# Fitting a nanobody to an Mth938-like domain

How can a binder cover an oily surface without stranding the charged groups around it? That is the problem posed by this site on a bacterial Mth938-like domain-containing protein, where aliphatic side chains lie among acids and arginines. None of these binders has been made or tested, so every structure and binding effect is a prediction.

The target: MLQLESIKDAYSFHSYDKHSAKLIKPDNNVHTNHSTENDLIEISSTTMIYKNVLKSDNLPASFNEFNEQCIENLLEYDAEIFLIGTGSSSRFPDKSILQYIAGNKLSIDFMDTGAASRTYNILTGEYRKVAVLIFFK

The starting nanobody: QVQLVESGGGLVQPGGSLRLSCVDSRSGVGYIASNWYRQAPGKERELVAALILSSITKYADSVKGRFTISRDNAKNTVYLQMRDLKPEDTAVYYCNLLDRSTGRYLPWGQGTQVTVSS

Numbering runs sequentially along each chain, not by an antibody scheme. Mutations are always in the binder, and each variant is compared with the reference, the best design so far.

## I56F + T102N

Is there any binding benefit from I56F + T102N?

Yes, a large predicted benefit. In CDR2, I56 touches only target I81, whereas F56 spreads across target E80, I81 and S107. Binder I32 trades target T119 for I122, and binder L53 gains target L83. CDR3 position 102 makes no lasting contact either way, so the broader ring is the likelier cause, though it is not tested alone. This variant becomes the reference.

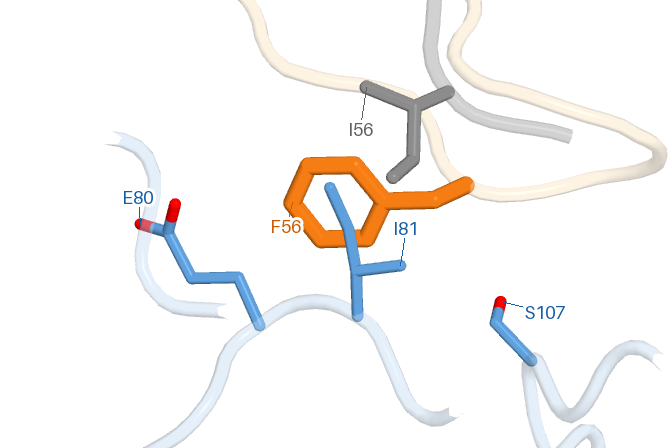
I56F, with the old side chain in gray, the new one in orange, and target E80, I81 and S107 in blue. Here and below, any dashes link polar atoms that lie close in one sampled model; the description keeps to bonds found in a majority of the models.

## F56I + L98N + Y105Q

How does F56I + L98N + Y105Q affect affinity?

Predicted affinity falls sharply, and the model cannot place the binder reliably. The variant gives up the F56 ring, makes position 98 polar beside target I122, and removes Y105, which lies against target E126 and hydrogen-bonds to it. Any of these could contribute. The reference stays.

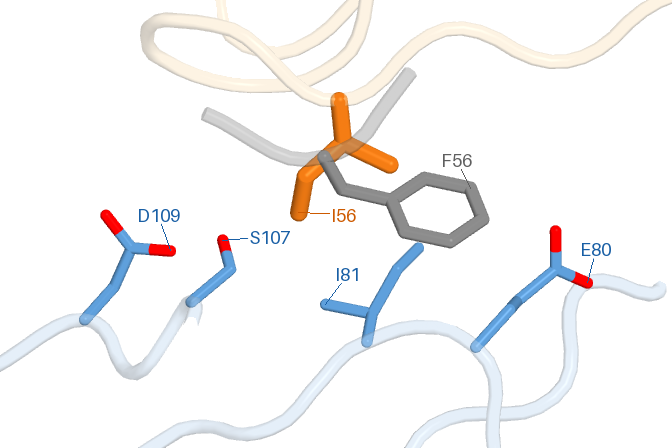
F56I near target E80, I81, S107 and D109.

## I32V + S55D + Y105N

Does I32V + S55D + Y105N make this a weaker binder?

Yes, it is predicted to be weaker, and its pose shifts. In CDR1, the shorter V32 touches target T119 instead of I122 and L123. D55 loses the serine's hydrogen bond to target S107, and N105 loses the tyrosine's hold on target E126. Smaller side chains at 32 and 105 may simply fall short. The variant is dropped.

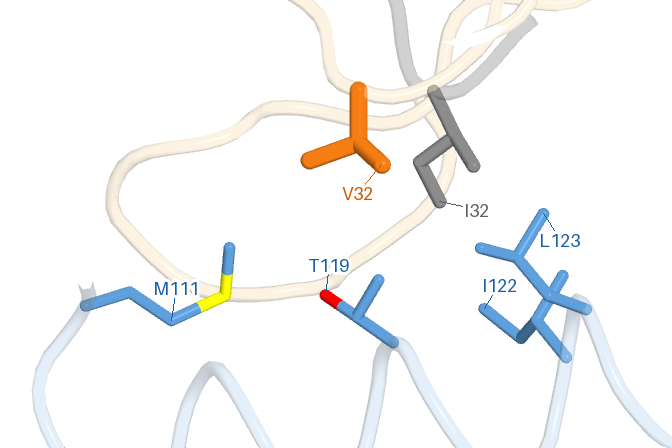
I32V among target M111, T119, I122 and L123.

## F56Y + R100L + R104E

In the model, does F56Y + R100L + R104E tighten or loosen the complex?

It loosens it greatly. L100 gains target M111, but Y56 keeps only target E80 of the phenylalanine's partners, and binder L53 loses target L83 and L123. Position 104 has no stable contact, although swapping out both arginines may suit the nearby acids no better than keeping them. Lost hydrophobic packing is a plausible cause, and the reference stands.

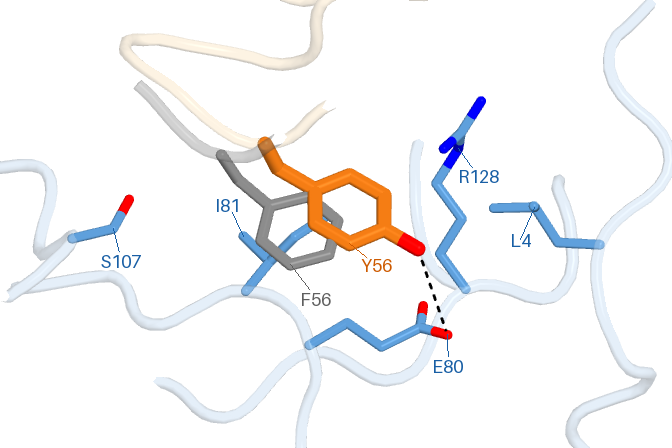
F56Y with target E80, I81, S107 and R128.

## A50W + S55Q

What does A50W + S55Q do to recognition of the target?

Predicted recognition suffers badly. W50 rests on target R128, which alanine only grazes. Q55 trades the serine's hydrogen bond to target S107 for bonds to target D109 and the F82 backbone. Yet binder L53 loses target L83 and L123, and binder K58 comes near the like charge of target R128. The added bulk may unseat CDR2. Neither mutation is kept.

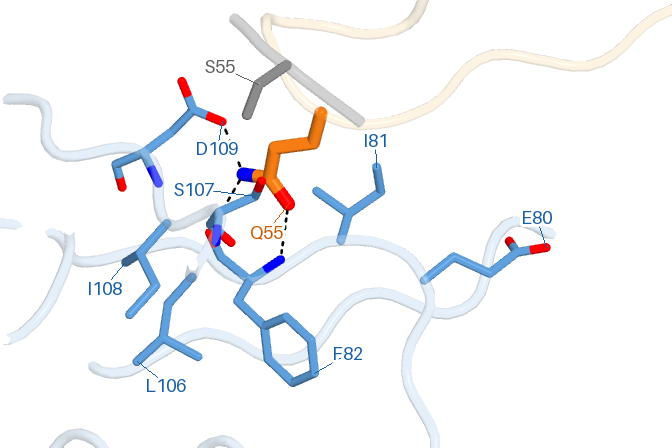
S55Q beside target I81, F82, S107 and D109.

## A33I + L98I + G103W

Does binding gain anything from A33I + L98I + G103W?

Yes, a clear predicted gain. I33 reaches target L123, which alanine does not, and I98 settles against target I122, which leucine only brushes. W103 covers target A115, R118 and I122, where glycine offers almost nothing. Binder I32 moves from target I122 and L123 to T119, and binder L53 also loses L123. Together, the new side chains probably bury more of the oily helical face. This is the new reference.

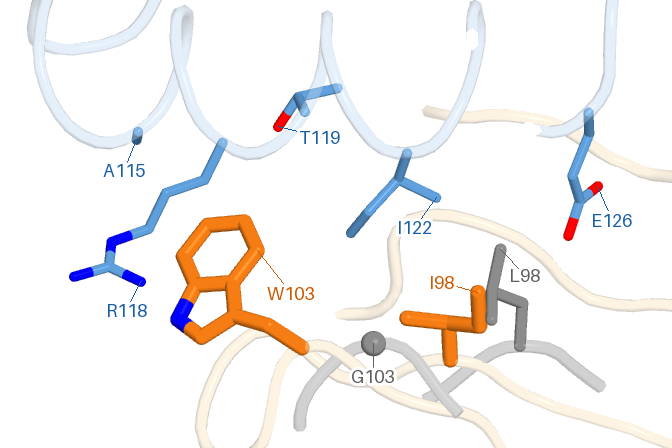
G103W and L98I by target A115, R118, T119, I122 and E126.

## I33L + I52Q + L53I

What is the effect of I33L + I52Q + L53I on affinity?

Predicted affinity drops steeply, with no dependable pose. In the reference, I33 meets target L123, I52 meets target I81, L123 and R128, and L53 meets target L83, D109 and T119. A polar amide and altered branching could all disturb this largely hydrophobic cluster. The reference is unchanged.

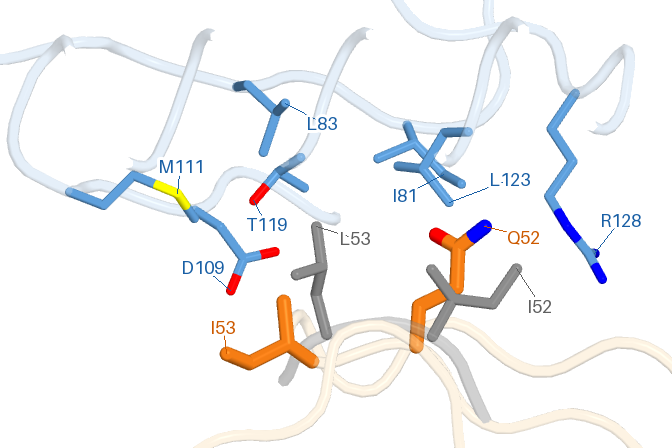
I52Q and L53I laid onto the reference pose, near target I81, L83, D109 and L123.

## I32L + N35Y + K58N

Is the binder weaker with I32L + N35Y + K58N?

Yes, much weaker in the prediction, which finds no convincing placement. Reference I32 sits on target T119, while N35 and K58 only skim target R128 and E80, respectively. Tyrosine might crowd the interface, but these sparse contacts do not identify a cause. The variant is set aside.

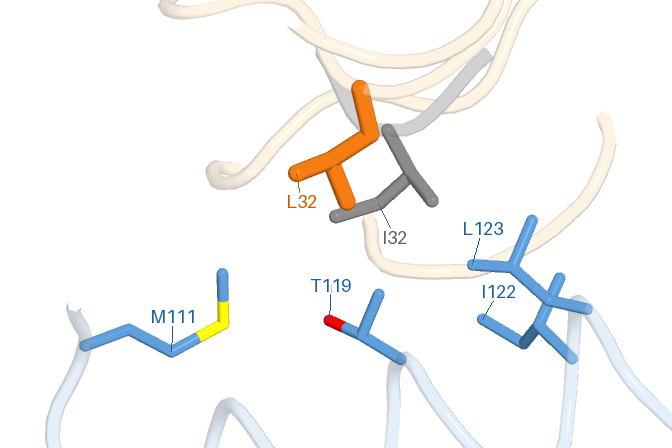
I32L near target M111, T119, I122 and L123.

## F56Y + I98L

Does F56Y + I98L make the modelled complex tighter or looser?

Looser. Y56 retains target E80 and I81 and adds hydrogen bonds to the backbone of target F82 and S107. L98 still touches target I122, but binder Y105 stops packing against target E126. The new bonds may not repay the cost of stripping water from the hydroxyl, or leucine may support CDR3 less well. The reference remains.

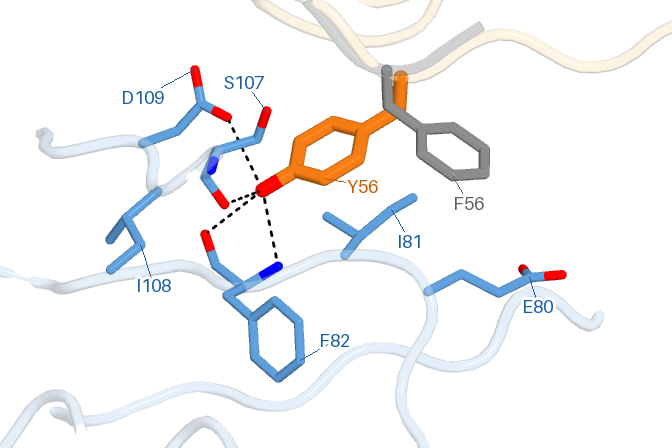
F56Y with target E80, I81, F82 and S107.

## I52V + S54T + I98R

How well is the target recognised after I52V + S54T + I98R?

Far less well, according to the model. V52 keeps the isoleucine's partners, T54 preserves the hydrogen bonds to target D109, and R98 adds a salt bridge to target E126. Binder W103 loses target A115, but that hardly explains so large a decline. Placing a charge against target I122 may be costly. Nothing is carried forward.

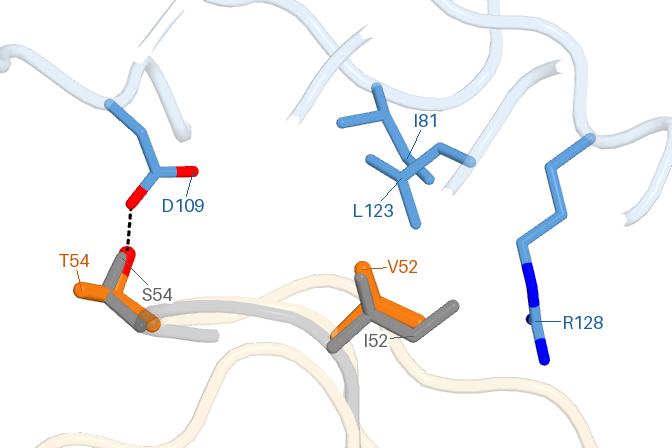
I52V and S54T with target I81, D109, L123 and R128.

## S55G + Y105G

Does S55G + Y105G bring any binding benefit?

None. It is a severe predicted liability, leaving the pose uncertain. S55 only grazes the target here, but Y105 supplies both packing and a hydrogen bond to target E126. Glycine can do neither, and may also make both loops floppier. The reference holds.

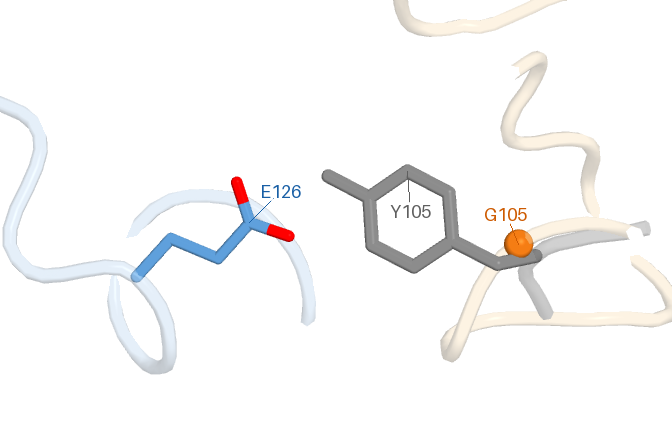
Y105G laid onto the reference pose, beside target E126.

## I32M + K58G

How does affinity respond to I32M + K58G?

Computed affinity decreases greatly. M32 touches target T119 just as isoleucine does, and G58 loses only a glancing contact with target E80. The contacts do not account for the result, though extra loop flexibility might. The variant is discarded.

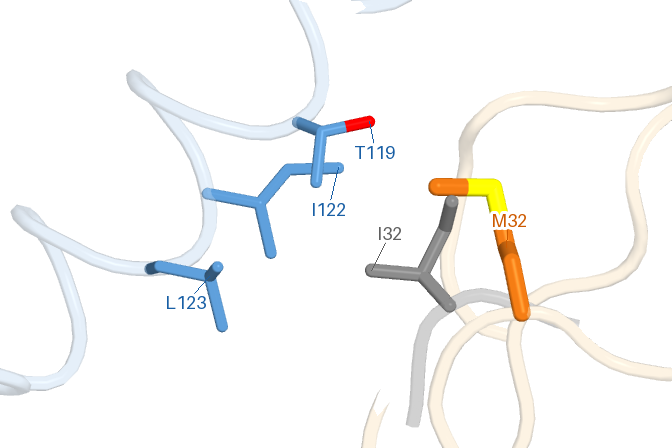
I32M near target T119, I122 and L123.

## L53N + I98M

Would L53N + I98M weaken the binder?

Yes, the predicted weakening is large, and no reliable pose emerges. Asparagine puts a short polar group where leucine lies against target L83, D109 and T119. Methionine replaces a compact, branched contact with target I122 by a flexible chain. Either could undermine the packing, and the reference stays.

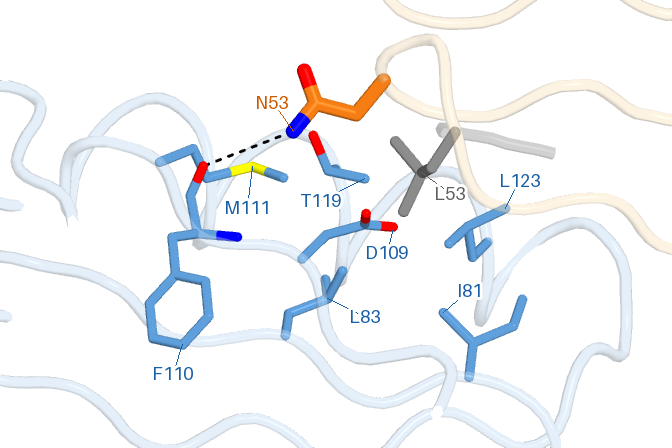
L53N among target L83, D109, M111 and T119.

## G30S + S34M + R100M

Does the model show a tighter or looser complex with G30S + S34M + R100M?

A tighter one. M100 nestles against target M111, which arginine scarcely reaches, and binder I32 regains target L123. An uncharged chain plausibly suits this spot, but L100 made the same contact in a variant that fared badly. S30 and M34 have no lasting target contacts and might help by shaping CDR1, so the credit cannot be divided. This variant becomes the reference.

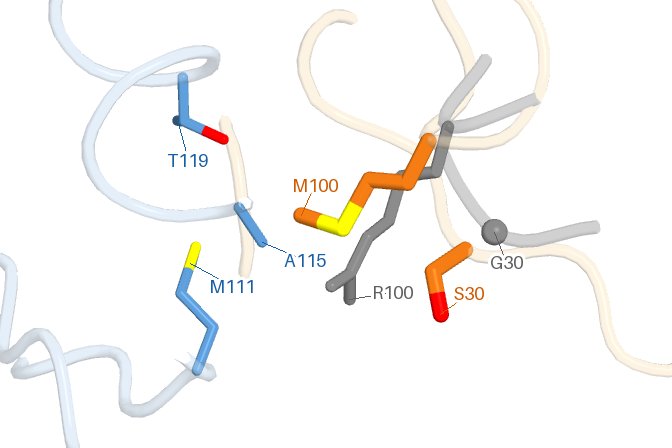
R100M and G30S, with target M111, A115 and T119.

## I52V + L53R + K58H

How does I52V + L53R + K58H change recognition?

Modelled recognition deteriorates sharply. V52 keeps target L123 but loses I81 and R128. R53 stays by target D109 and trades T119 for M111, while binder M100 loses M111 and binder W103 loses target I122. H58 removes the lysine's like-charge approach to target R128, but that relief seems too small to offset the disrupted packing. The reference is retained.

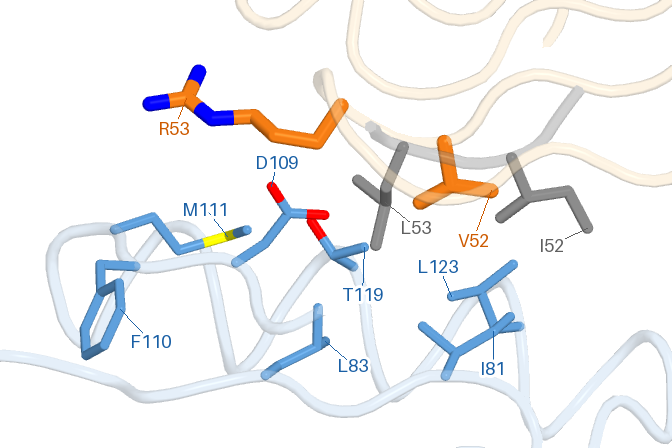
L53R and I52V near target I81, D109, M111 and L123.

## S101D + L106S

Is there a binding advantage to S101D + L106S?

The prediction shows neither benefit nor harm. Neither CDR3 position holds a contact before or after, which probably explains why polar replacements are tolerated. Binder I32 loses target T119 without evident cost. With no gain, the mutations are not kept.

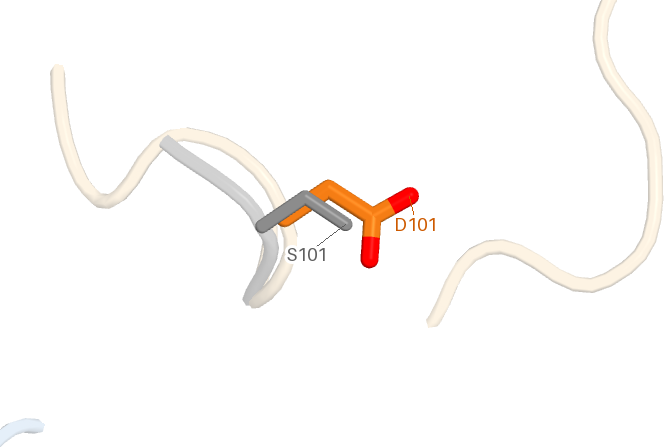
S101D, with no target residue close enough to be drawn.

## I52F + L53Q + Y105D

What happens to affinity with I52F + L53Q + Y105D?

Predicted affinity plunges, and the binder has no trustworthy pose. F52 may be too bulky for the isoleucine's place by target I81 and L123, and Q53 makes a hydrophobic contact polar. D105 replaces the hydrogen-bond donor to target E126 with an acid likely to repel it. The reference stands.

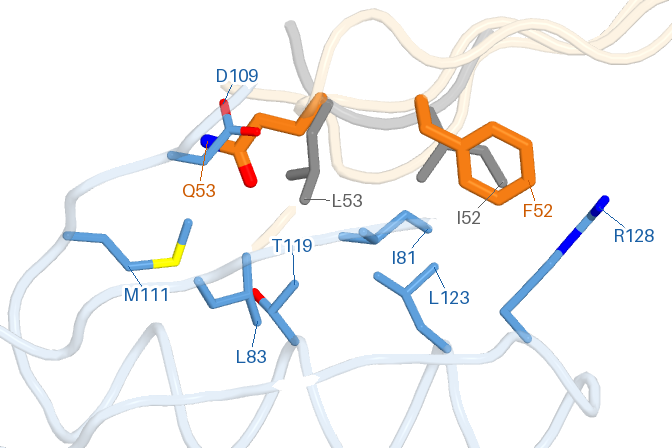
I52F and L53Q laid onto the reference pose, near target I81, L83, D109 and L123.

## What does this target want from a binder?

The best design combines I56F + T102N, A33I + L98I + G103W and G30S + S34M + R100M. It is predicted to bind far better than the start, with a confidently modelled interface.

Its sequence: QVQLVESGGGLVQPGGSLRLSCVDSRSGVSYIIMNWYRQAPGKERELVAALILSSFTKYADSVKGRFTISRDNAKNTVYLQMRDLKPEDTAVYYCNLIDMSNWRYLPWGQGTQVTVSS

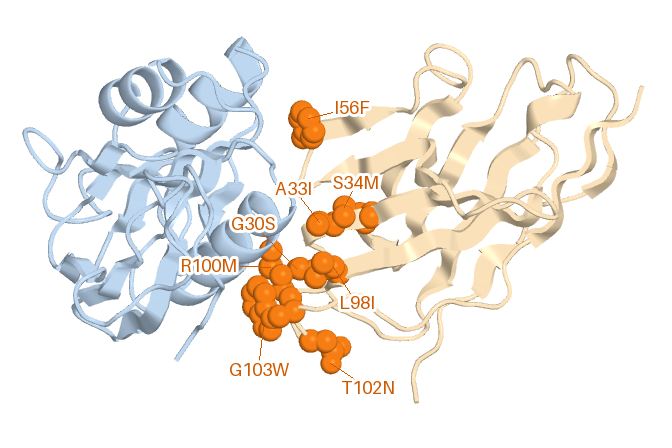
The final complex, with the target in pale blue, the binder in pale orange and the mutated side chains as orange spheres.

The predictions favor broad hydrophobic coverage. Binder I32, I33 and I98 put branched side chains on the target's helical T119, I122 and L123. W103 spreads a large ring over target A115, R118 and I122, and M100 meets target M111. In CDR2, I52 and L53 span strands and helix, while F56 covers target E80 and I81. The polar anchors are neutral: binder S54 bonds to target D109, S55 to target S107, and Y105 to target E126.

The predictions disfavor variants that shrink Y105, reshape I32 or I52, or put polar or charged groups at binder positions 53 and 98. Extra hydrogen bonds or a salt bridge do not guarantee a gain, and no variant replacing binder K58 improves, despite its proximity to target R128. Because the mutations come in groups, these preferences are inferences, but they point to preserving the close hydrophobic fit first.